# Minibinder variants against Rickettsia conorii RC0915

The target is the uncharacterized protein RC0915 from Rickettsia conorii.

Target sequence: MSVQNICSTKAYDMLISNDNAFLVDVRTREEWQQVGIPHLDNKNKVIFLSWQLNKDFEDNFLSIVNDKIHAIIFFLCRSGYRSFIAANFITNIGYKNCYNISDGFEGNNQDKGWKQNNLPWQF

Starting minibinder: NNKEKEEKKEELIELLLEANFTREKVEEIKEVVAKIPAKDEKDAKILELLVEAFEIAQKSYNEEMLREGMKEIAVMILEEYLGVTDEAEIERVR

The predicted pose of the binder on its target:
Amino acid sequence: MSVQNICSTKAYDMLISNDNAFLVDVRTREEWQQVGIPHLDNKNKVIFLSWQLNKDFEDNFLSIVNDKIHAIIFFLCRSGYRSFIAANFITNIGYKNCYNISDGFEGNNQDKGWKQNNLPWQF
Amino acid sequence: NNKEKEEKKEELIELLLEANFTREKVEEIKEVVAKIPAKDEKDAKILELLVEAFEIAQKSYNEEMLREGMKEIAVMILEEYLGVTDEAEIERVR
Repeated sequence: MSVQNICSTKAYDMLISNDNAFLVDVRTREEWQQVGIPHLDNKNKVIFLSWQLNKDFEDNFLSIVNDKIHAIIFFLCRSGYRSFIAANFITNIGYKNCYNISDGFEGNNQDKGWKQNNLPWQF
Repeated sequence: NNKEKEEKKEELIELLLEANFTREKVEEIKEVVAKIPAKDEKDAKILELLVEAFEIAQKSYNEEMLREGMKEIAVMILEEYLGVTDEAEIERVR
């Protein structure tokens, strides 16, 4: 039960080409407001759910995604580390198609991330 | 027991501020968290989530991922659960 890492550009391609693919941004509200958020034409595919010691994270996720255990789900944070943890929480409750966007929204020491790869985003 | 809880919290702070996140140290951190007395059901749930987060971090594919993931978790715990406000101390973990 290991979560697969995937870069932001490949995740974006899969998000726009699969109706059953969703993006979960687990950053803080302050990050969403101050840094910006990812944008997809179908806004229903983007879920904003902060992980940040959220004791209700799994229940909140389930209330949004319902019983779509076969959905393809990409987890995003700033640099790929928080989202790895969040993706594993959701994998542990039975979602088999979870991916960690390992370069994040803002990149890390290895890669540029969603914003610097010029993927769609907004304030 | 508030005294026991505070003593374990101080032990946790010291471990996190060392910022030496080898797999052996993460196991030690998990053991300290597991011994923190919960004050209510909400606190018990948070402590359970912390242990699970450390277990997940141990599944990191390499030592860099483990170290960087633990830094993110540690800063979050220091600031939000343990109430540490000293920016110089927090920055040492980053």

Nothing here is measured in a lab: structures and outcomes alike are computed predictions.

## E68D

The binder's E68, on helix 4, rests against target Y81, and aspartate shortens it by one carbon. The takeaway for E68D is that predicted binding deteriorates.

D68 still meets Y81 and adds a hydrogen bond to target N109, but the binder shifts and its E52 loses target F89 and N92. The shorter reach may pull the interface out of position. E68 stays.

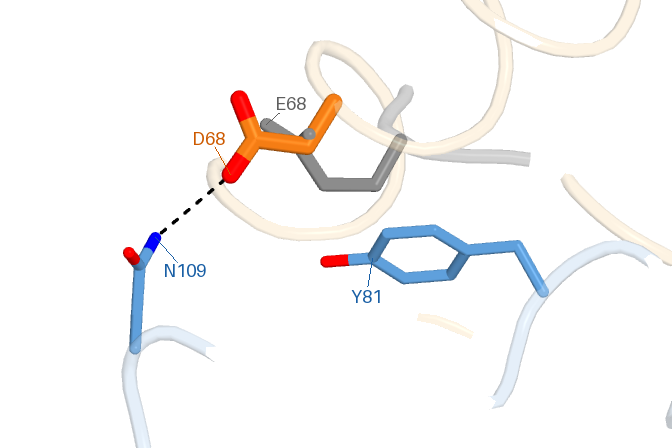
E68D beside target Y81 and N109, with the old side chain gray, the new one orange and target residues blue. These views use one predicted model apiece and draw its polar contacts as dashes; a bond that most other predictions lack is treated as absent in the text.

## N2L

Leucine replaces the binder's N2, a helix 1 residue with no lasting target contact. This variant's predicted affinity sinks below that of the starting design.

L2 makes no lasting contact either. Binder A53 and I56 lose touch with target F89, but nothing local explains why. N2 is kept.

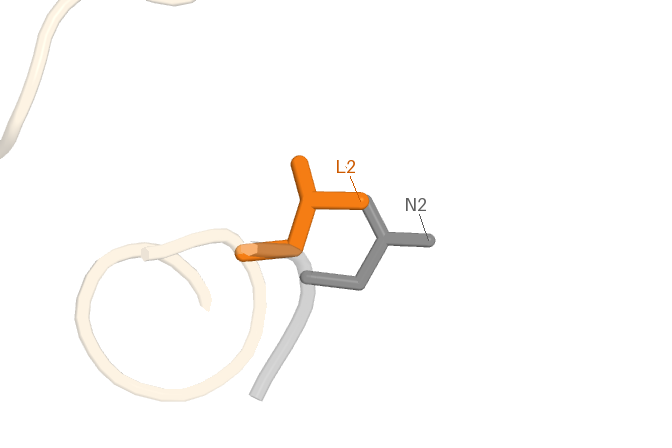
N2L, with no target residue near enough to draw.

## Y61F

The binder's loop residue Y61 touches target N5 and F84 and hydrogen-bonds to the backbone of target V3. Phenylalanine removes its hydroxyl. Relative to the starting design, Y61F is predicted to strongly favor complex formation.

F61 lies against target F84 and I85, and binder S60 now reaches F84 too. With no hydroxyl to satisfy, the ring probably settles more easily onto this hydrophobic patch. This mutant becomes the best design so far.

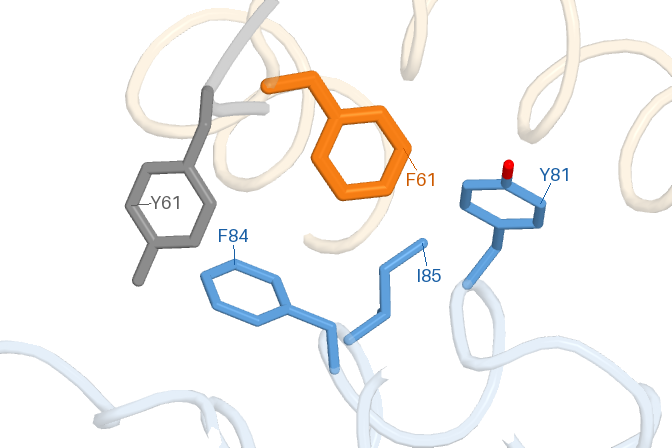
Y61F near target Y81, F84 and I85, with the old binder laid onto the new pose.

## S60E

Glutamate replaces the binder's S60, which touches target F84 from helix 3. The takeaway here is that predicted binding deteriorates sharply.

E60 still meets F84, while binder L49 loses target W51. A charged group likely pays a price for shedding water beside an aromatic ring, and the replacement is dropped.

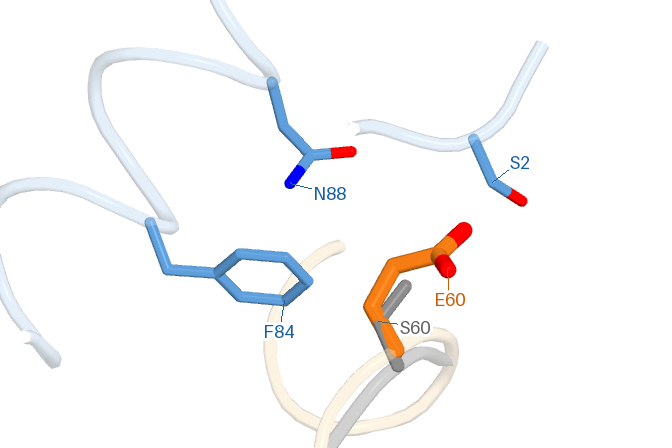
S60E with target S2, F84 and N88.

## E52K+S60K

Two helix 3 residues become lysine. Binder E52 touches target F89, hydrogen-bonds to N92 and sits near the like-charged E58, while binder S60 meets target F84. The variant's predicted affinity falls far below that of the best design so far.

The binder shifts, leaving K52 just grazing N92 and K60 against F84. Charge at position 60 may again be costly, though either lysine could be responsible. Neither is kept.

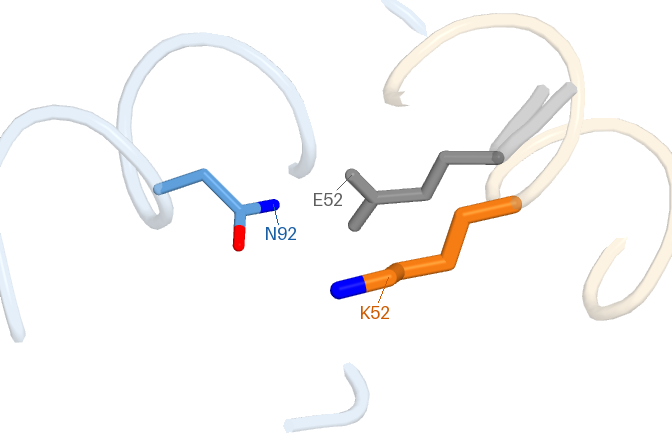
E52K near target N92, with the old binder laid onto the new pose.

## F61M+E68M

Methionine replaces both binder F61, which contacts target F84 and I85, and binder E68, which contacts target Y81. Relative to the best design so far, the pair is predicted to disfavor complex formation.

Both methionines keep those partners. A flexible chain may cover the patch less well than a flat ring, or the lost glutamate may matter. The pair is set aside.

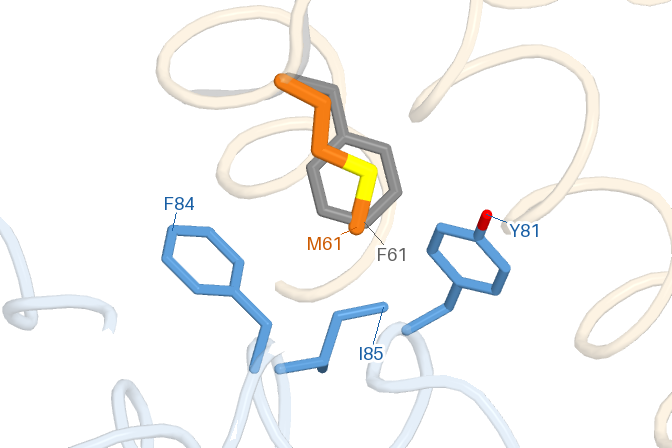
F61M with target Y81, F84 and I85.

## E52R+M65Q

Binder E52, still close to the negative charge of target E58, becomes arginine. Binder M65, touching target Y81 from helix 4, becomes glutamine. The takeaway for this pair is that predicted binding improves.

R52 forms a salt bridge with E58 and keeps target F89, while Q65 stays on Y81. Turning repulsion into attraction is a plausible reason, although this mutant cannot separate the two replacements. Both are carried forward.

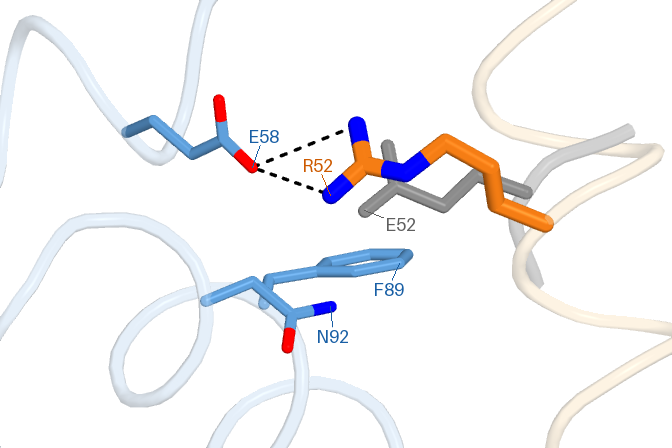
E52R with target E58, F89 and N92.

## M76L

On helix 4, the binder's M76 nestles among target W51, L53 and R82. With leucine there, predicted affinity stays about level with the best design so far.

L76 keeps W51 and L53 but no longer reaches R82, suggesting that either hydrophobic side chain does the essential job. M76 remains.

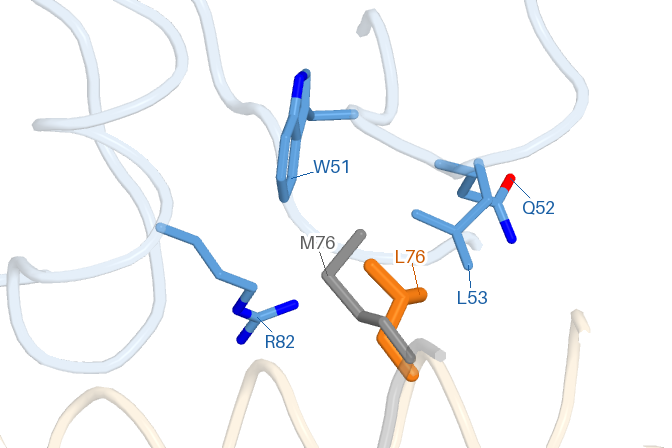
M76L with target W51, Q52, L53 and R82.

## R52Y+I56Y

Tyrosine replaces binder R52, which pairs with target E58 and touches F89, and binder I56, which sits on helix 3 against target F84, I85, N88 and F89. Relative to the best design so far, this is predicted to strongly disfavor complex formation.

The binder moves and the salt bridge disappears. Y52 ends up by target M1, S2, F84 and N88, and Y56 by target N5, Y81 and F84. One or both rings may be too bulky for the original arrangement, and neither is kept.

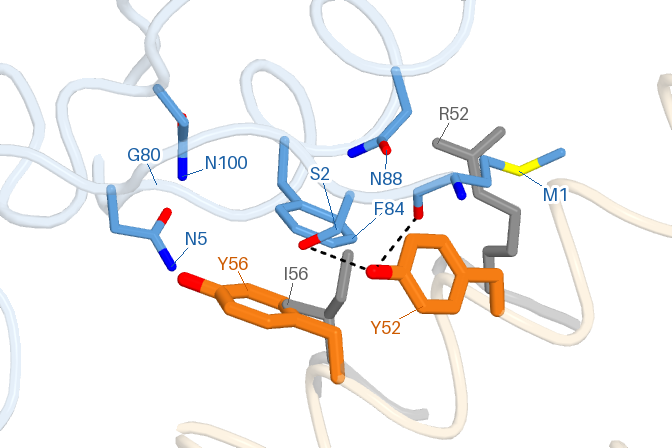
R52Y+I56Y near target M1, S2, N5, F84 and N88, with the old binder laid onto the new pose.

## A57M

The binder's A57, on helix 3, has no consistent contact with the target, and methionine lengthens it. The takeaway for A57M is that predicted binding improves.

M57 reaches target I85, and binder I73 picks up target W51. The longer side chain probably fills unused space beside the hydrophobic patch. A57M joins the best design so far.

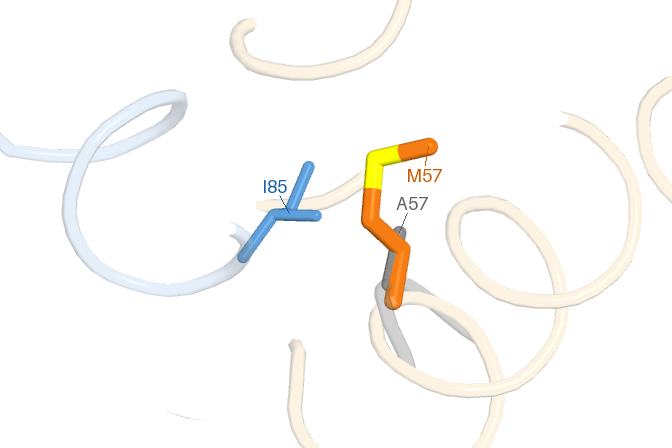
A57M with target I85.

## R52K

Lysine replaces binder R52, the salt-bridge partner of target E58, preserving its positive charge. This variant's predicted affinity sinks far below that of the best design so far.

K52 leans on target F89 and makes no bridge to E58. Charge alone appears insufficient: arginine's longer reach and broad, hydrogen-bonding tip may be what allow the pairing. R52 stays.

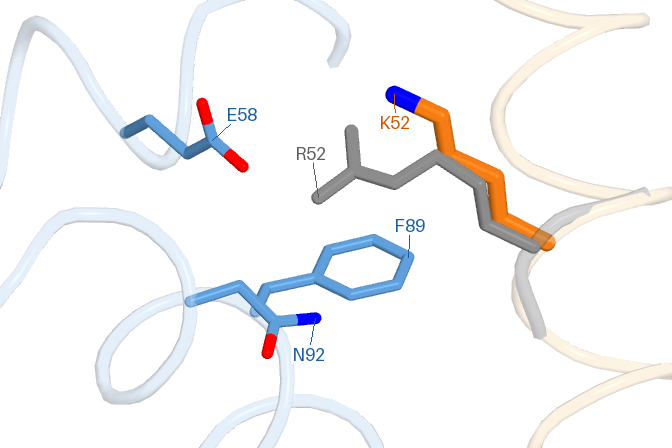
R52K with target E58, F89 and N92.

## I46T

The binder's I46, on helix 3, touches target L53, and threonine makes it smaller and more polar. Relative to the best design so far, I46T is predicted to leave complex formation essentially unaffected.

T46 keeps the contact and hydrogen-bonds to the L53 backbone, perhaps offsetting the lost hydrophobic surface. I46 is retained.

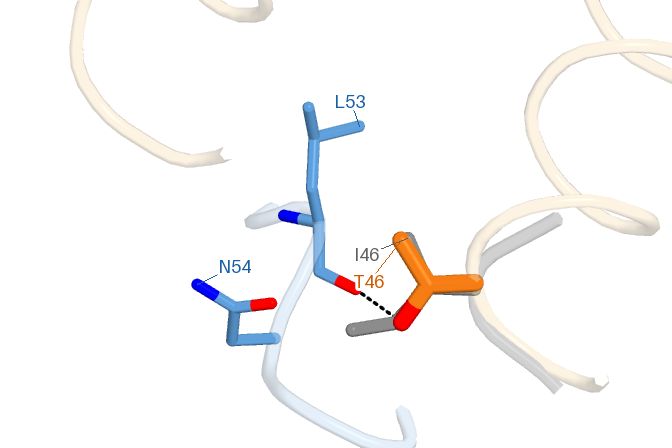
I46T with target L53 and N54.

## F61M+E68V

Binder F61, now against target Y81 and F84, becomes methionine, while binder E68, also on Y81, becomes valine. The takeaway is that predicted binding deteriorates.

Both new residues touch Y81, but M61 misses F84, and binder E64 loses its hydrogen bonds to target N109 and Q110. Those losses may explain the result, though neither replacement can be singled out. Both are dropped.

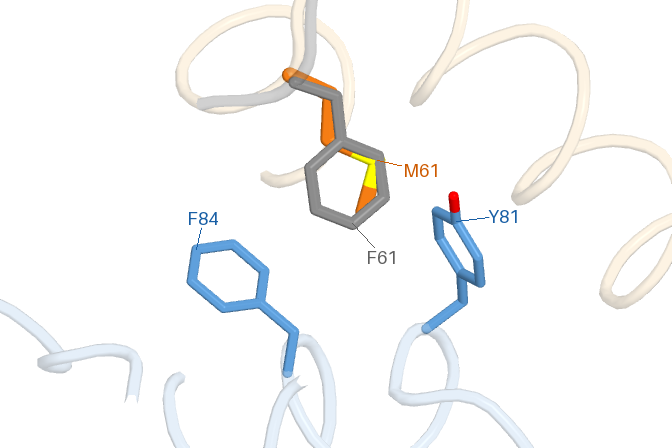
F61M with target Y81 and F84.

## I56L

Binder I56, in contact with target F84, I85, N88 and F89, becomes its isomer leucine. The variant's predicted affinity drops below that of the best design so far.

L56 keeps the other partners but loses F89. Since size is unchanged, the position of the branch probably sets the fit. I56 stays.

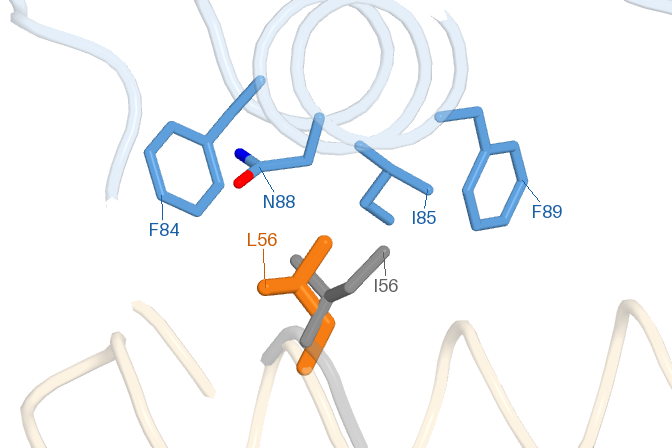
I56L with target F84, I85, N88 and F89.

## A53W

Tryptophan replaces the binder's small A53, which meets target I85 from helix 3. Relative to the best design so far, A53W is predicted to disfavor complex formation.

W53 spreads across target W51, L53, I85 and F89, but binder L49 and I73 lose W51, and binder M76 loses L53. The large ring seems to gain its contacts by displacing its neighbors. A53 is kept.

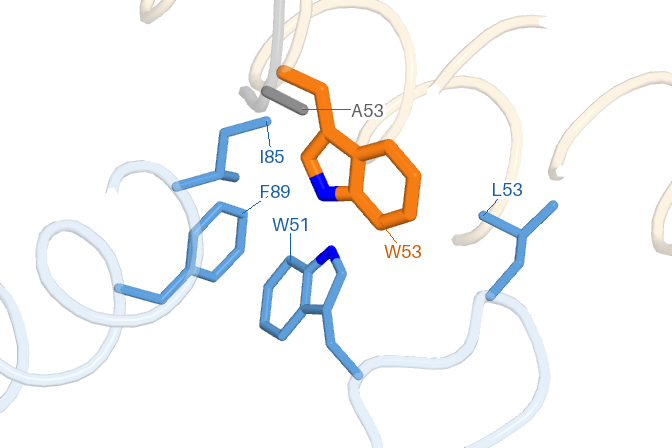
A53W with target W51, L53, I85 and F89.

## Q65V

The binder's Q65, lying against target Y81, becomes valine. The takeaway for Q65V is that predicted binding deteriorates.

V65 still touches Y81, but binder F61 loses that ring and binder S60 loses target F84. Valine branches close to the backbone and suits helices poorly, so it may disturb helix 4 and the adjoining loop. Q65 remains.

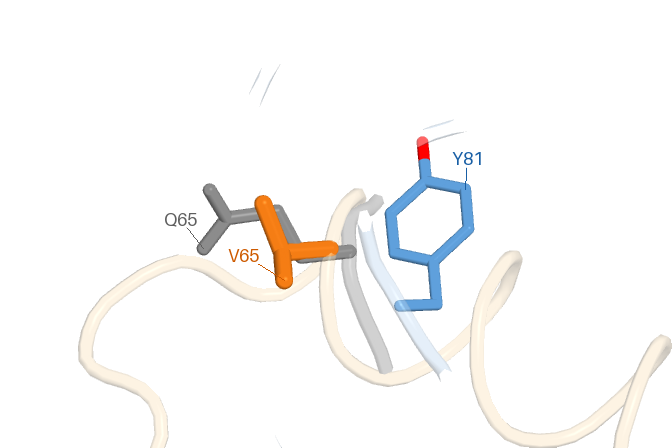
Q65V with target Y81.

## S60W+I73F

Binder S60, beside target F84, becomes tryptophan. Binder I73, touching target W51 and I85 from helix 4, becomes phenylalanine. Predicted affinity stays about level with the best design so far.

W60 keeps F84 and adds target S2, while F73 keeps W51 and trades I85 for target L53. Both rings may be tolerated, or their effects may cancel. Neither is carried forward.

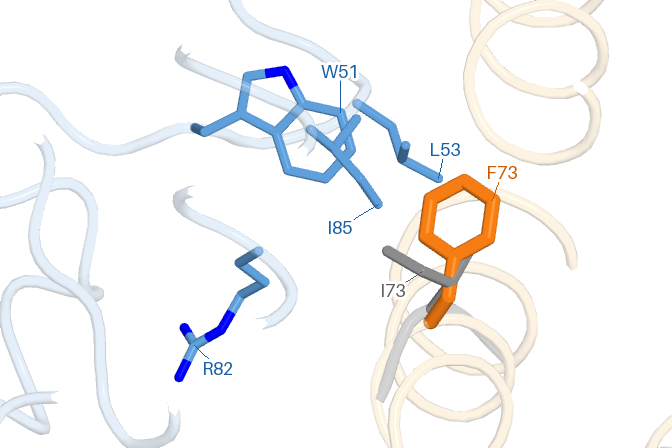
I73F with target W51, L53, R82 and I85.

## E52R+A57M+Y61F+M65Q

The best design overall carries these four replacements. It is predicted to bind far better than the start, and its interface is modelled with confidence.

Final sequence: NNKEKEEKKEELIELLLEANFTREKVEEIKEVVAKIPAKDEKDAKILELLVRAFEIMQKSFNEEQLREGMKEIAVMILEEYLGVTDEAEIERVR

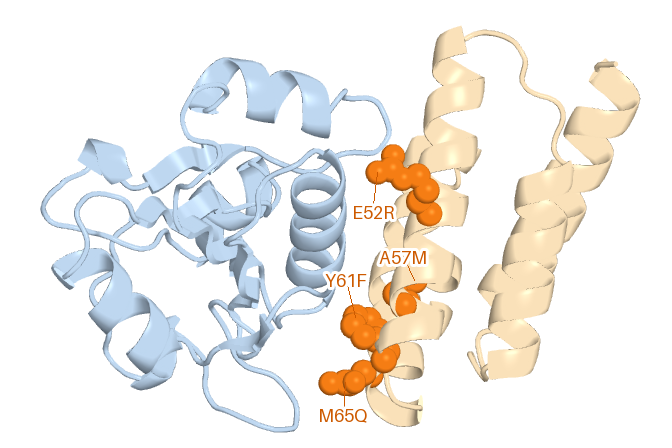
The final complex, with the target pale blue, the binder pale orange and the side chains that differ from the start as orange spheres.

## What this target wants from a binder

The predictions favor a binder whose helices 3 and 4 cover the target's hydrophobic W51, L53, Y81, F84, I85 and F89. On the binder, that means phenylalanine at 61, isoleucine at 56, a methionine at 57 long enough to reach target I85, and a small residue at 53. Binder L49, L50, I73 and M76 extend the cover to target W51 and L53, with leucine tolerated at 76 and threonine at 46.

Around that patch, the favored binder has arginine at 52 to pair with target E58, and Q65 and E68 along target Y81. Its E64 hydrogen-bonds to target N109 and Q110, and its E72 forms a salt bridge with target R82.

The predictions argue against glutamate, and possibly any charge, at binder position 60, as well as tryptophan at 53, valine at 65 and paired tyrosines at 52 and 56. Even conservative replacements call for care: R52K, I56L and E68D all preserve the side chain's general chemistry, yet each weakens predicted binding.